The target, an AIDA repeat-containing protein from Enterobacteriaceae (possibly a single domain of it), had the sequence: MNSSGTQNIYSAGNAISATINSSGTQNILSGGSASATVVNTGGFQHVSSGGTATGTKLSGGNQNVSSGGSAIAAEVYSGGKQTVYAGGTATETKLSGGTQNVSSGGVPLVLL

The starting design, a 77-residue minibinder, had the sequence: SSSLRERPLSVEIPAGASREEIRERIRRLEEEFEAAAEELRIPPEEVAAILRNLSALASSMPTGAGSSRINVQLEEQ

Folding the sequences together gives this model.
């Protein structure tokens, strides 16, 4: 039994309206895209180089945008957190009661 | 440590904030960031990217929402 589902999206992959719950992870890798993902508390969306997330709703969940990743029109509600690392791009973010972290230099330390 | 910026630069946008209040608070964060970035020699491209993000956020975040927080984490070069 695995309660921490992981969804990896790359080349030609496109996820629409996914819901990521506690212990869930969505990884958007090079060539991958996701639209209208909802990330609830305890869930994670990682947008890596060449990946694109559009319209993510962070309802207590977390979005991490690494170098070369792109997040467009994320909505960040109470308890939600968007973290944009150096070289990552977040455009049209709607911070509606949540937190945005933006870093200079340094890339995310951990790939594992 | 001789690091001058051990914790992120931060601003809270209070619940119910008007557009004017949002812009003013983000402007202050931008000023603090620019000063810190010069001191820490943050690469110009990263400085420009962060400033564009903050300026865009000042326009895009909704008014009248719950309390939000914006953090800028700096790494000494």
């Amino acid at each position: 039994m695995n309660s921490s589902g992981t969804q990896n999206i790359y080349s030609a992959g496109n996820a629409i309206s996914a819901t990521i719950n506690s212990s869930g992870t969505q990884n958007i890798l090079s060539g991958g895209s996701a639209s209208a993902t909802v990330v609830n508390t305890g869930g994670f969306q990682h947008v890596s180089s060449g990946g694109t997330a559009t319209g993510t709703k962070l309802s207590g969940g977390n979005q991490n945008v690494s170098s070369g990743g792109s997040a467009i029109a994320a909505e960040v509600y109470s308890g939600g957190k968007q973290t944009v690392y150096a070289g990552g791009t977040a455009t049209e973010t709607k911070l509606s009661g949540g937190t945005q972290n933006v870093s200079s230099g340094g890339v995310p330390l951990v790939l594992l | 440590s001789s690091s001058l910026r051990e914790r992120p630069l931060s601003v809270e946008i209070p619940a119910g904030a008007s557009r004017e209040e949002i812009r003013e608070r983000i402007r202050r964060l931008e000023e603090e960031f620019e000063a810190a970035a010069e001191e820490l020699r943050i690469p110009p491209e990263e400085v420009a990217a962060i400033l564009r993000n903050l300026s865009a956020l000042a326009s895009s975040m909704p008014t009248g929402a719950g309390s939000s927080r914006i953090n800028v984490q700096l790494e000494e070069q």

The site centred on a target strand, Thr99 to Ser104, and the loops on either side. The binder's second strand ran alongside it, with Arg69, Asn71, Gln73 and Glu75 hydrogen-bonding to the target through their backbones. Just ahead of them, binder Ser68 met the target loop that runs from Leu95 to Gly98. From the binder's second helix, Ile50 rested on target Val102 and Ser104, and Leu57 on target Thr93 and Leu95.

All structures were computed, and every change in binding described here was a prediction rather than a measurement. Each mutant was built on and compared with the reference, meaning the best design up to that point, and all swaps were in the binder.

Ser68→Glu/Glu75→Met was predicted to bind far worse than the starting design. Ser68 had lain against target Leu95 and Gly97 and hydrogen-bonded to the Gly97 backbone. A longer, negatively charged side chain may suit a loop lined with carbonyls poorly. However, the mutant could not be placed reliably on the target, and the effects of the two swaps could not be separated.

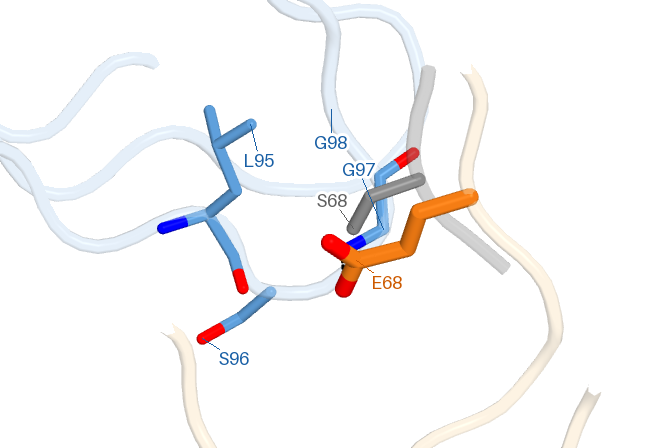
Ser68→Glu beside target Leu95 to Gly98, with the old side chain in gray, the new one in orange and target residues in blue. Throughout, dashed lines are the polar contacts of just the one model drawn; only those that persist from model to model count as bonds in the text.

With Ile50→Thr/Ser68→Ala, predicted affinity fell steeply. No dependable model of the complex emerged. Alanine lacks the hydroxyl with which serine can bond to target Gly97, and threonine offers target Val102 less hydrophobic surface than isoleucine, so either swap could have contributed.

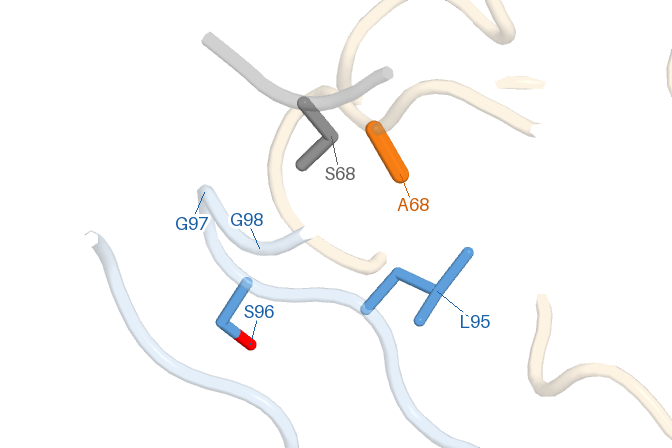
Ser68→Ala and the target loop from Leu95 to Gly98.

Predicted affinity was also much lower for Ser68→Ala/Gln73→Asp. Gln73 had paired with the backbone of target Val102 and Ser104 while leaning on Ser103. Aspartate adds a charge and is generally a poor strand former, which may have compounded the loss of the hydroxyl at 68, but the mutant's position was too uncertain to show this.

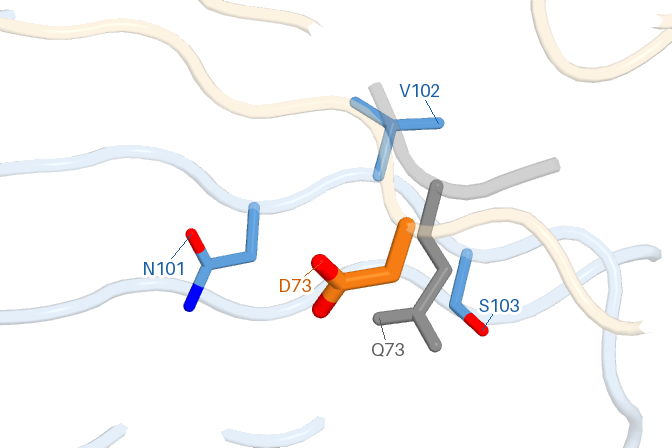
Gln73→Asp with target Asn101, Val102 and Ser103.

Ser67→Pro/Gln73→Asn was predicted to bind better and became the reference. Asn73 kept the backbone bonds to target Val102 and Ser104 but no longer rested on Ser103. Pro67, like the serine before it, only grazed target Gly97 and Gly98. The contacts therefore did not explain the gain. One possibility is that proline, by restricting backbone rotation, steadied the loop leading into the binder's strand.

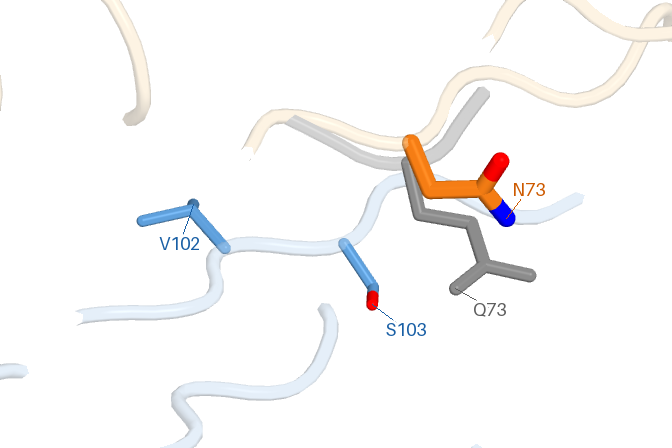
Gln73→Asn opposite target Val102 and Ser103.

Against this new reference, Pro62→His/Ser68→Leu had a far lower predicted affinity. Pro62, in the loop after the binder's second helix, had sat against target Lys94 and Ser96. The mutant gave no trustworthy complex. Histidine may have loosened that binder loop, while leucine brought bulk to position 68 with no side-chain group able to bond to target Gly97.

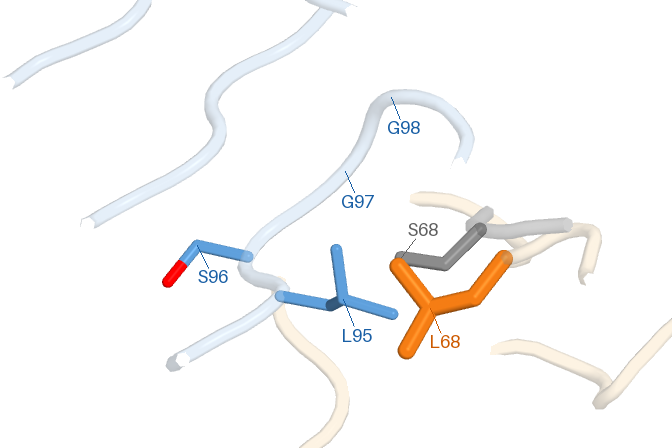
Ser68→Leu next to target Leu95, Ser96, Gly97 and Gly98.

For Ser68→Gln/Arg69→Met, predicted affinity fell sharply, and the binding arrangement was again unresolved. Arg69 had bonded to target Gly98 and Gln100 through its backbone, which methionine could in principle also do. Glutamine may have been too long to reproduce the bond made by Ser68, or the loss of arginine may have mattered for another reason.

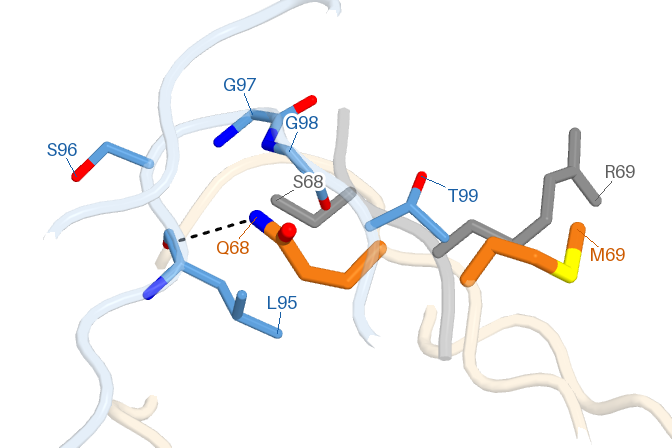
Ser68→Gln/Arg69→Met along target Leu95 to Thr99.

With Pro8→Gln/Ser68→Asn, predicted affinity rose, and both swaps were carried forward. Where serine had bonded only to target Gly97, Asn68 hydrogen-bonded to the backbone of Leu95, Ser96, Gly97 and Gly98, and it stayed in contact with Leu95. Its short amide can both donate and accept hydrogen bonds, which appeared to suit the exposed backbone of this loop. Elsewhere, binder Asn73 settled onto target Ser103, and binder Ile70 lost its contact with target Leu95. Position 8, in the binder's first strand, made no lasting contact with the target before or after, so Asn68 was the likelier source of the gain, although it was not tested alone.

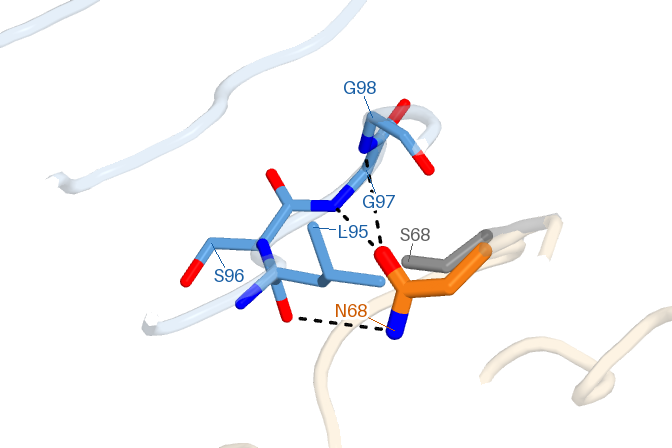
Ser68→Asn at the target loop spanning Leu95 to Gly98.

The Pro67→Thr/Arg69→Asn mutant was predicted to bind much worse. Its contacts offered no explanation: Asn69 kept the backbone bonds to target Gly98 and Gln100 and the packing against Thr99, Thr67 remained at the fringe of the interface, and Asn68 even added contact with target Gly97. The cost may have lain in the binder's conformation, since proline's rigidity was removed and asparagine favors strands less than arginine does.

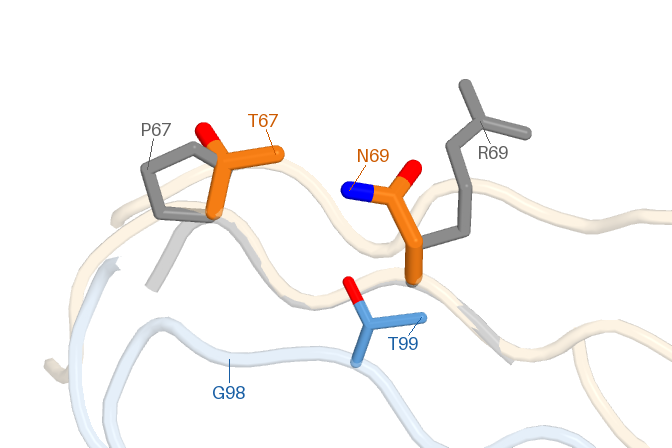
Pro67→Thr/Arg69→Asn near target Gly98 and Thr99.

A large fall in predicted affinity followed Leu57→Gln/Asn68→Met. Met68 lay against target Leu95, Ser96 and Gly97 but made none of asparagine's hydrogen bonds. In the helix, Gln57 exchanged packing on target Thr93 and Leu95 for a bond to the Thr93 backbone. Binder Ser60 lost its own bond to Thr93 and its contact with target Glu92, and binder Ile50 came away from target Ser104. New packing by binder Pro62 and Ile70 apparently could not make up for these losses.

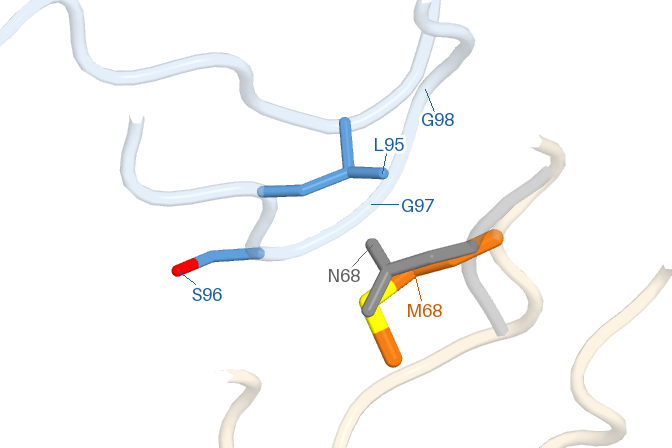
Asn68→Met with target Leu95 to Gly98.

Pro62→Phe/Asn68→Ala was likewise predicted to bind far worse. Ala68 touched only target Leu95, and the amide's bonds to the loop were gone. New backbone bonds formed, including those from Phe62 to target Thr93 and Leu95 and from Pro67 to target Gly97. In the binder's helix, however, Leu57 left target Thr93 and Leu95, and Asn53 lost its bond to target Gln100. The added bonds seemed a poor exchange for the Asn68 network and the seating of the helix.

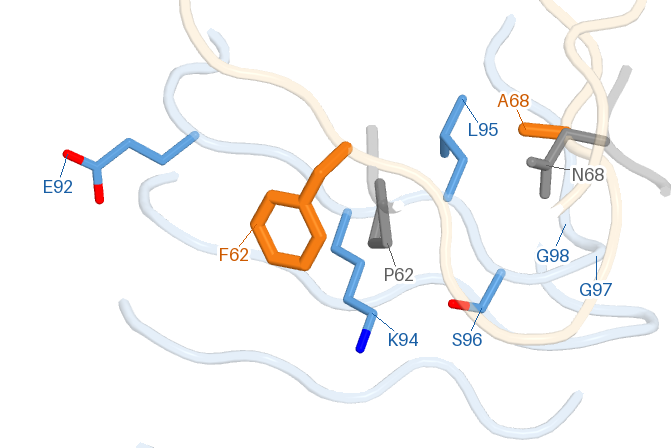
Pro62→Phe/Asn68→Ala with target Glu92 and Lys94 to Gly98.

Predicted affinity fell substantially for Asn53→Tyr/Asn71→Leu. Leu71 preserved the strand pairing and lay against target Thr99 and Asn101, but could not replace asparagine's hydrogen bond to Asn101. Tyr53 kept the bond to target Gln100 and spread over Gln100, Val102 and Leu109. The binder also shifted on the target, parting its Leu57 from Thr93 and Leu95 and its Ser60 from Glu92. The larger ring may have won local contacts by displacing the rest of the helix, though the swap at 71 could have shared responsibility.

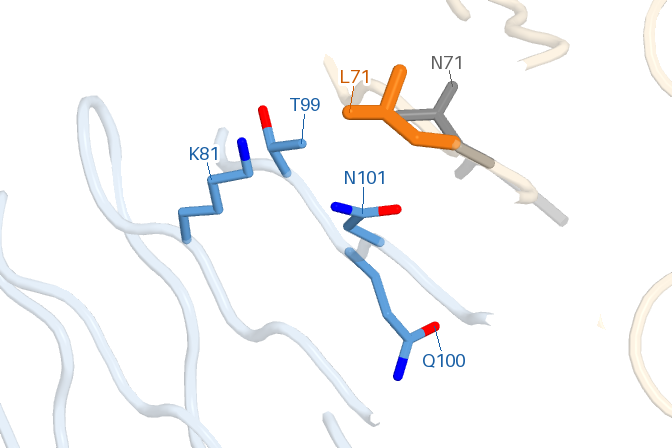
Asn71→Leu among target Lys81, Thr99, Gln100 and Asn101.

Leu40→Phe/Glu75→Arg had a higher predicted affinity and took over as the reference. Arg75 retained the backbone bond to target Ser104 and added a hydrogen bond to the backbone of Gly106, while binder Asn73 gained one to target Ser103. Arginine is long and, unlike glutamate, can donate hydrogen bonds from its side chain to carbonyls, so it plausibly secured this end of the strand. Position 40, in the first helix, had no persistent target contact with either side chain, but an effect of phenylalanine on the binder's fold could not be excluded.

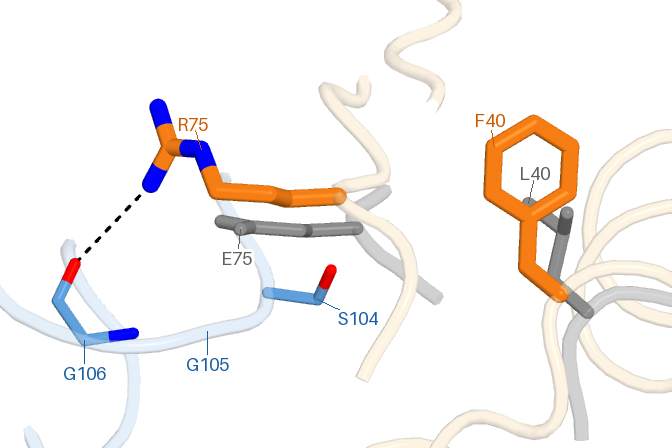
Leu40→Phe/Glu75→Arg, shown with target Ser104, Gly105 and Gly106.

Asn68→Thr/Arg75→Lys was predicted to bind much worse. Thr68 rested on target Leu95, Ser96 and Gly97 without hydrogen-bonding to them, and Lys75 kept the backbone bond to target Ser104 but not the bond to Gly106. The binder's helix also lost contact with target Gln100 and Glu92. Both swaps were chemically conservative, which suggested that the exact placement of hydrogen-bonding groups counted for more than polarity or charge alone.

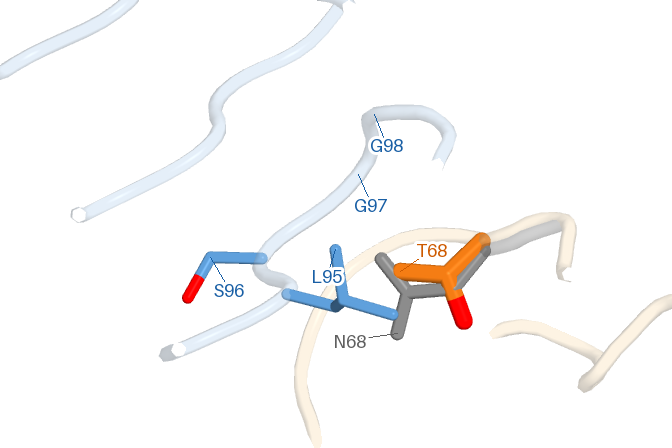
Asn68→Thr beside target Leu95 to Gly98.

With Met61→Pro/Pro62→Phe, predicted affinity was far lower. Met61 had packed against target Leu95, whereas Pro61 hardly reached the target. Phe62 lay on target Leu95 instead of Lys94, and binder Ser60 lost contact with target Glu92, although binder Asn68 and Ile70 gained some packing. Removing the methionine and moving the proline by one position may have reshaped a loop that had fitted this surface.

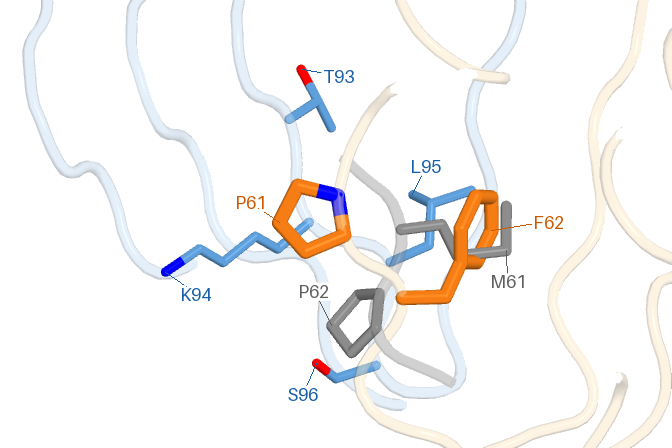
Met61→Pro/Pro62→Phe with target Thr93 to Ser96.

Predicted affinity fell a long way with Ile50→Tyr/Met61→Leu. Ile50 had covered target Val102 and Ser104, and Met61 target Leu95, but no reliable arrangement was found for their replacements. Tyrosine may have been too large for the space between the binder's helix and the target strand, and branched leucine may have lacked methionine's reach.

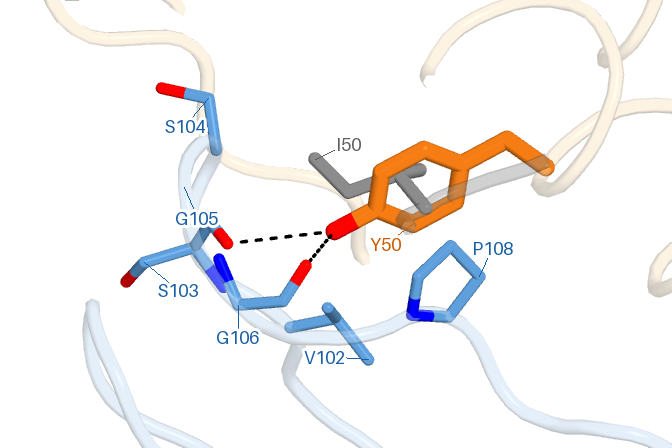
Ile50→Tyr facing target Val102 to Gly106 and Pro108.

Pro62→Phe/Asn73→Thr was predicted to bind far worse, leaving the reference unchanged. Thr73 maintained the strand pairing and the contact with target Ser103 but lost the hydrogen bond to it. Phe62 lay on target Lys94 as proline had, and binder Ser60 again parted from target Glu92. These modest changes accounted poorly for so large a fall, and the loss of proline's constraint on the loop may have contributed.

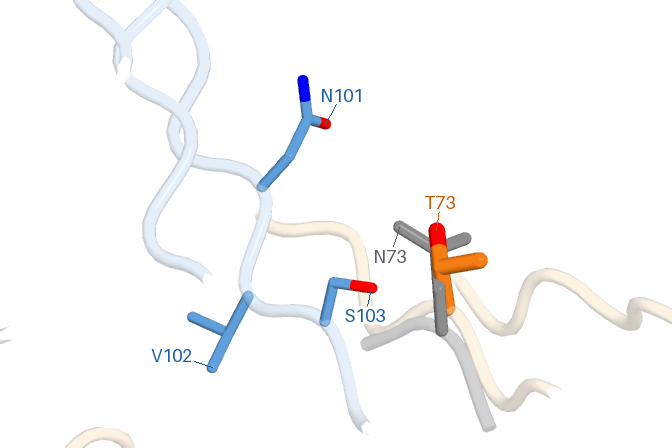
Asn73→Thr across from target Asn101, Val102 and Ser103.

The best design overall carried Pro8→Gln/Leu40→Phe/Ser67→Pro/Ser68→Asn/Gln73→Asn/Glu75→Arg and was predicted to bind far better than the starting design, with a confidently modelled interface. Its sequence was: SSSLRERQLSVEIPAGASREEIRERIRRLEEEFEAAAEEFRIPPEEVAAILRNLSALASSMPTGAGPNRINVNLREQ

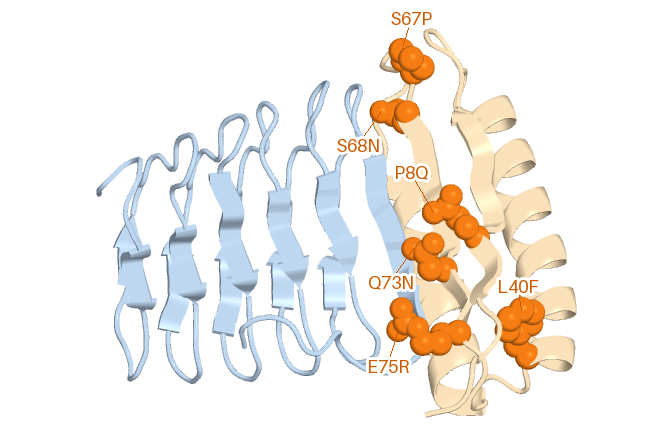
The whole final complex, with the target in pale blue, the binder in pale orange and the side chains that differ from the start as orange spheres.

The predictions favored a binder that paired a strand with target Gly98 to Ser104, through the backbone of positions 69, 71, 73 and 75, and fastened both ends to the backbone of the target's loops. Asn68 did this at target Leu95 to Gly98 with a short amide, and Arg75 at target Gly106 with a long hydrogen-bond donor. Between them, the favored design had asparagines at 71 and 73, bonded to target Asn101 and Ser103, and kept Arg69 against target Thr99. It also placed nonaromatic hydrophobic side chains over the neighboring surface, Ile50 on target Val102 and Leu57 and Met61 on target Leu95, with the small polar Asn53 and Ser60 bonding to target Gln100 and Thr93 and prolines at 62 and 67 in the connecting loop.

Because swaps always came in pairs, preferences at single positions remained inferences. With that limit, the predictions argued against anything at 68 that failed to hydrogen-bond to the target loop: every mutant with Glu, Ala, Leu, Gln, Met or Thr there was predicted to bind far worse. They also disfavored mutants that put aromatic rings at 50, 53 or 62, made 50 or 57 polar, replaced Met61, Arg69 or either loop proline, or gave up the side-chain hydrogen bonds along the strand, even where new packing appeared in return.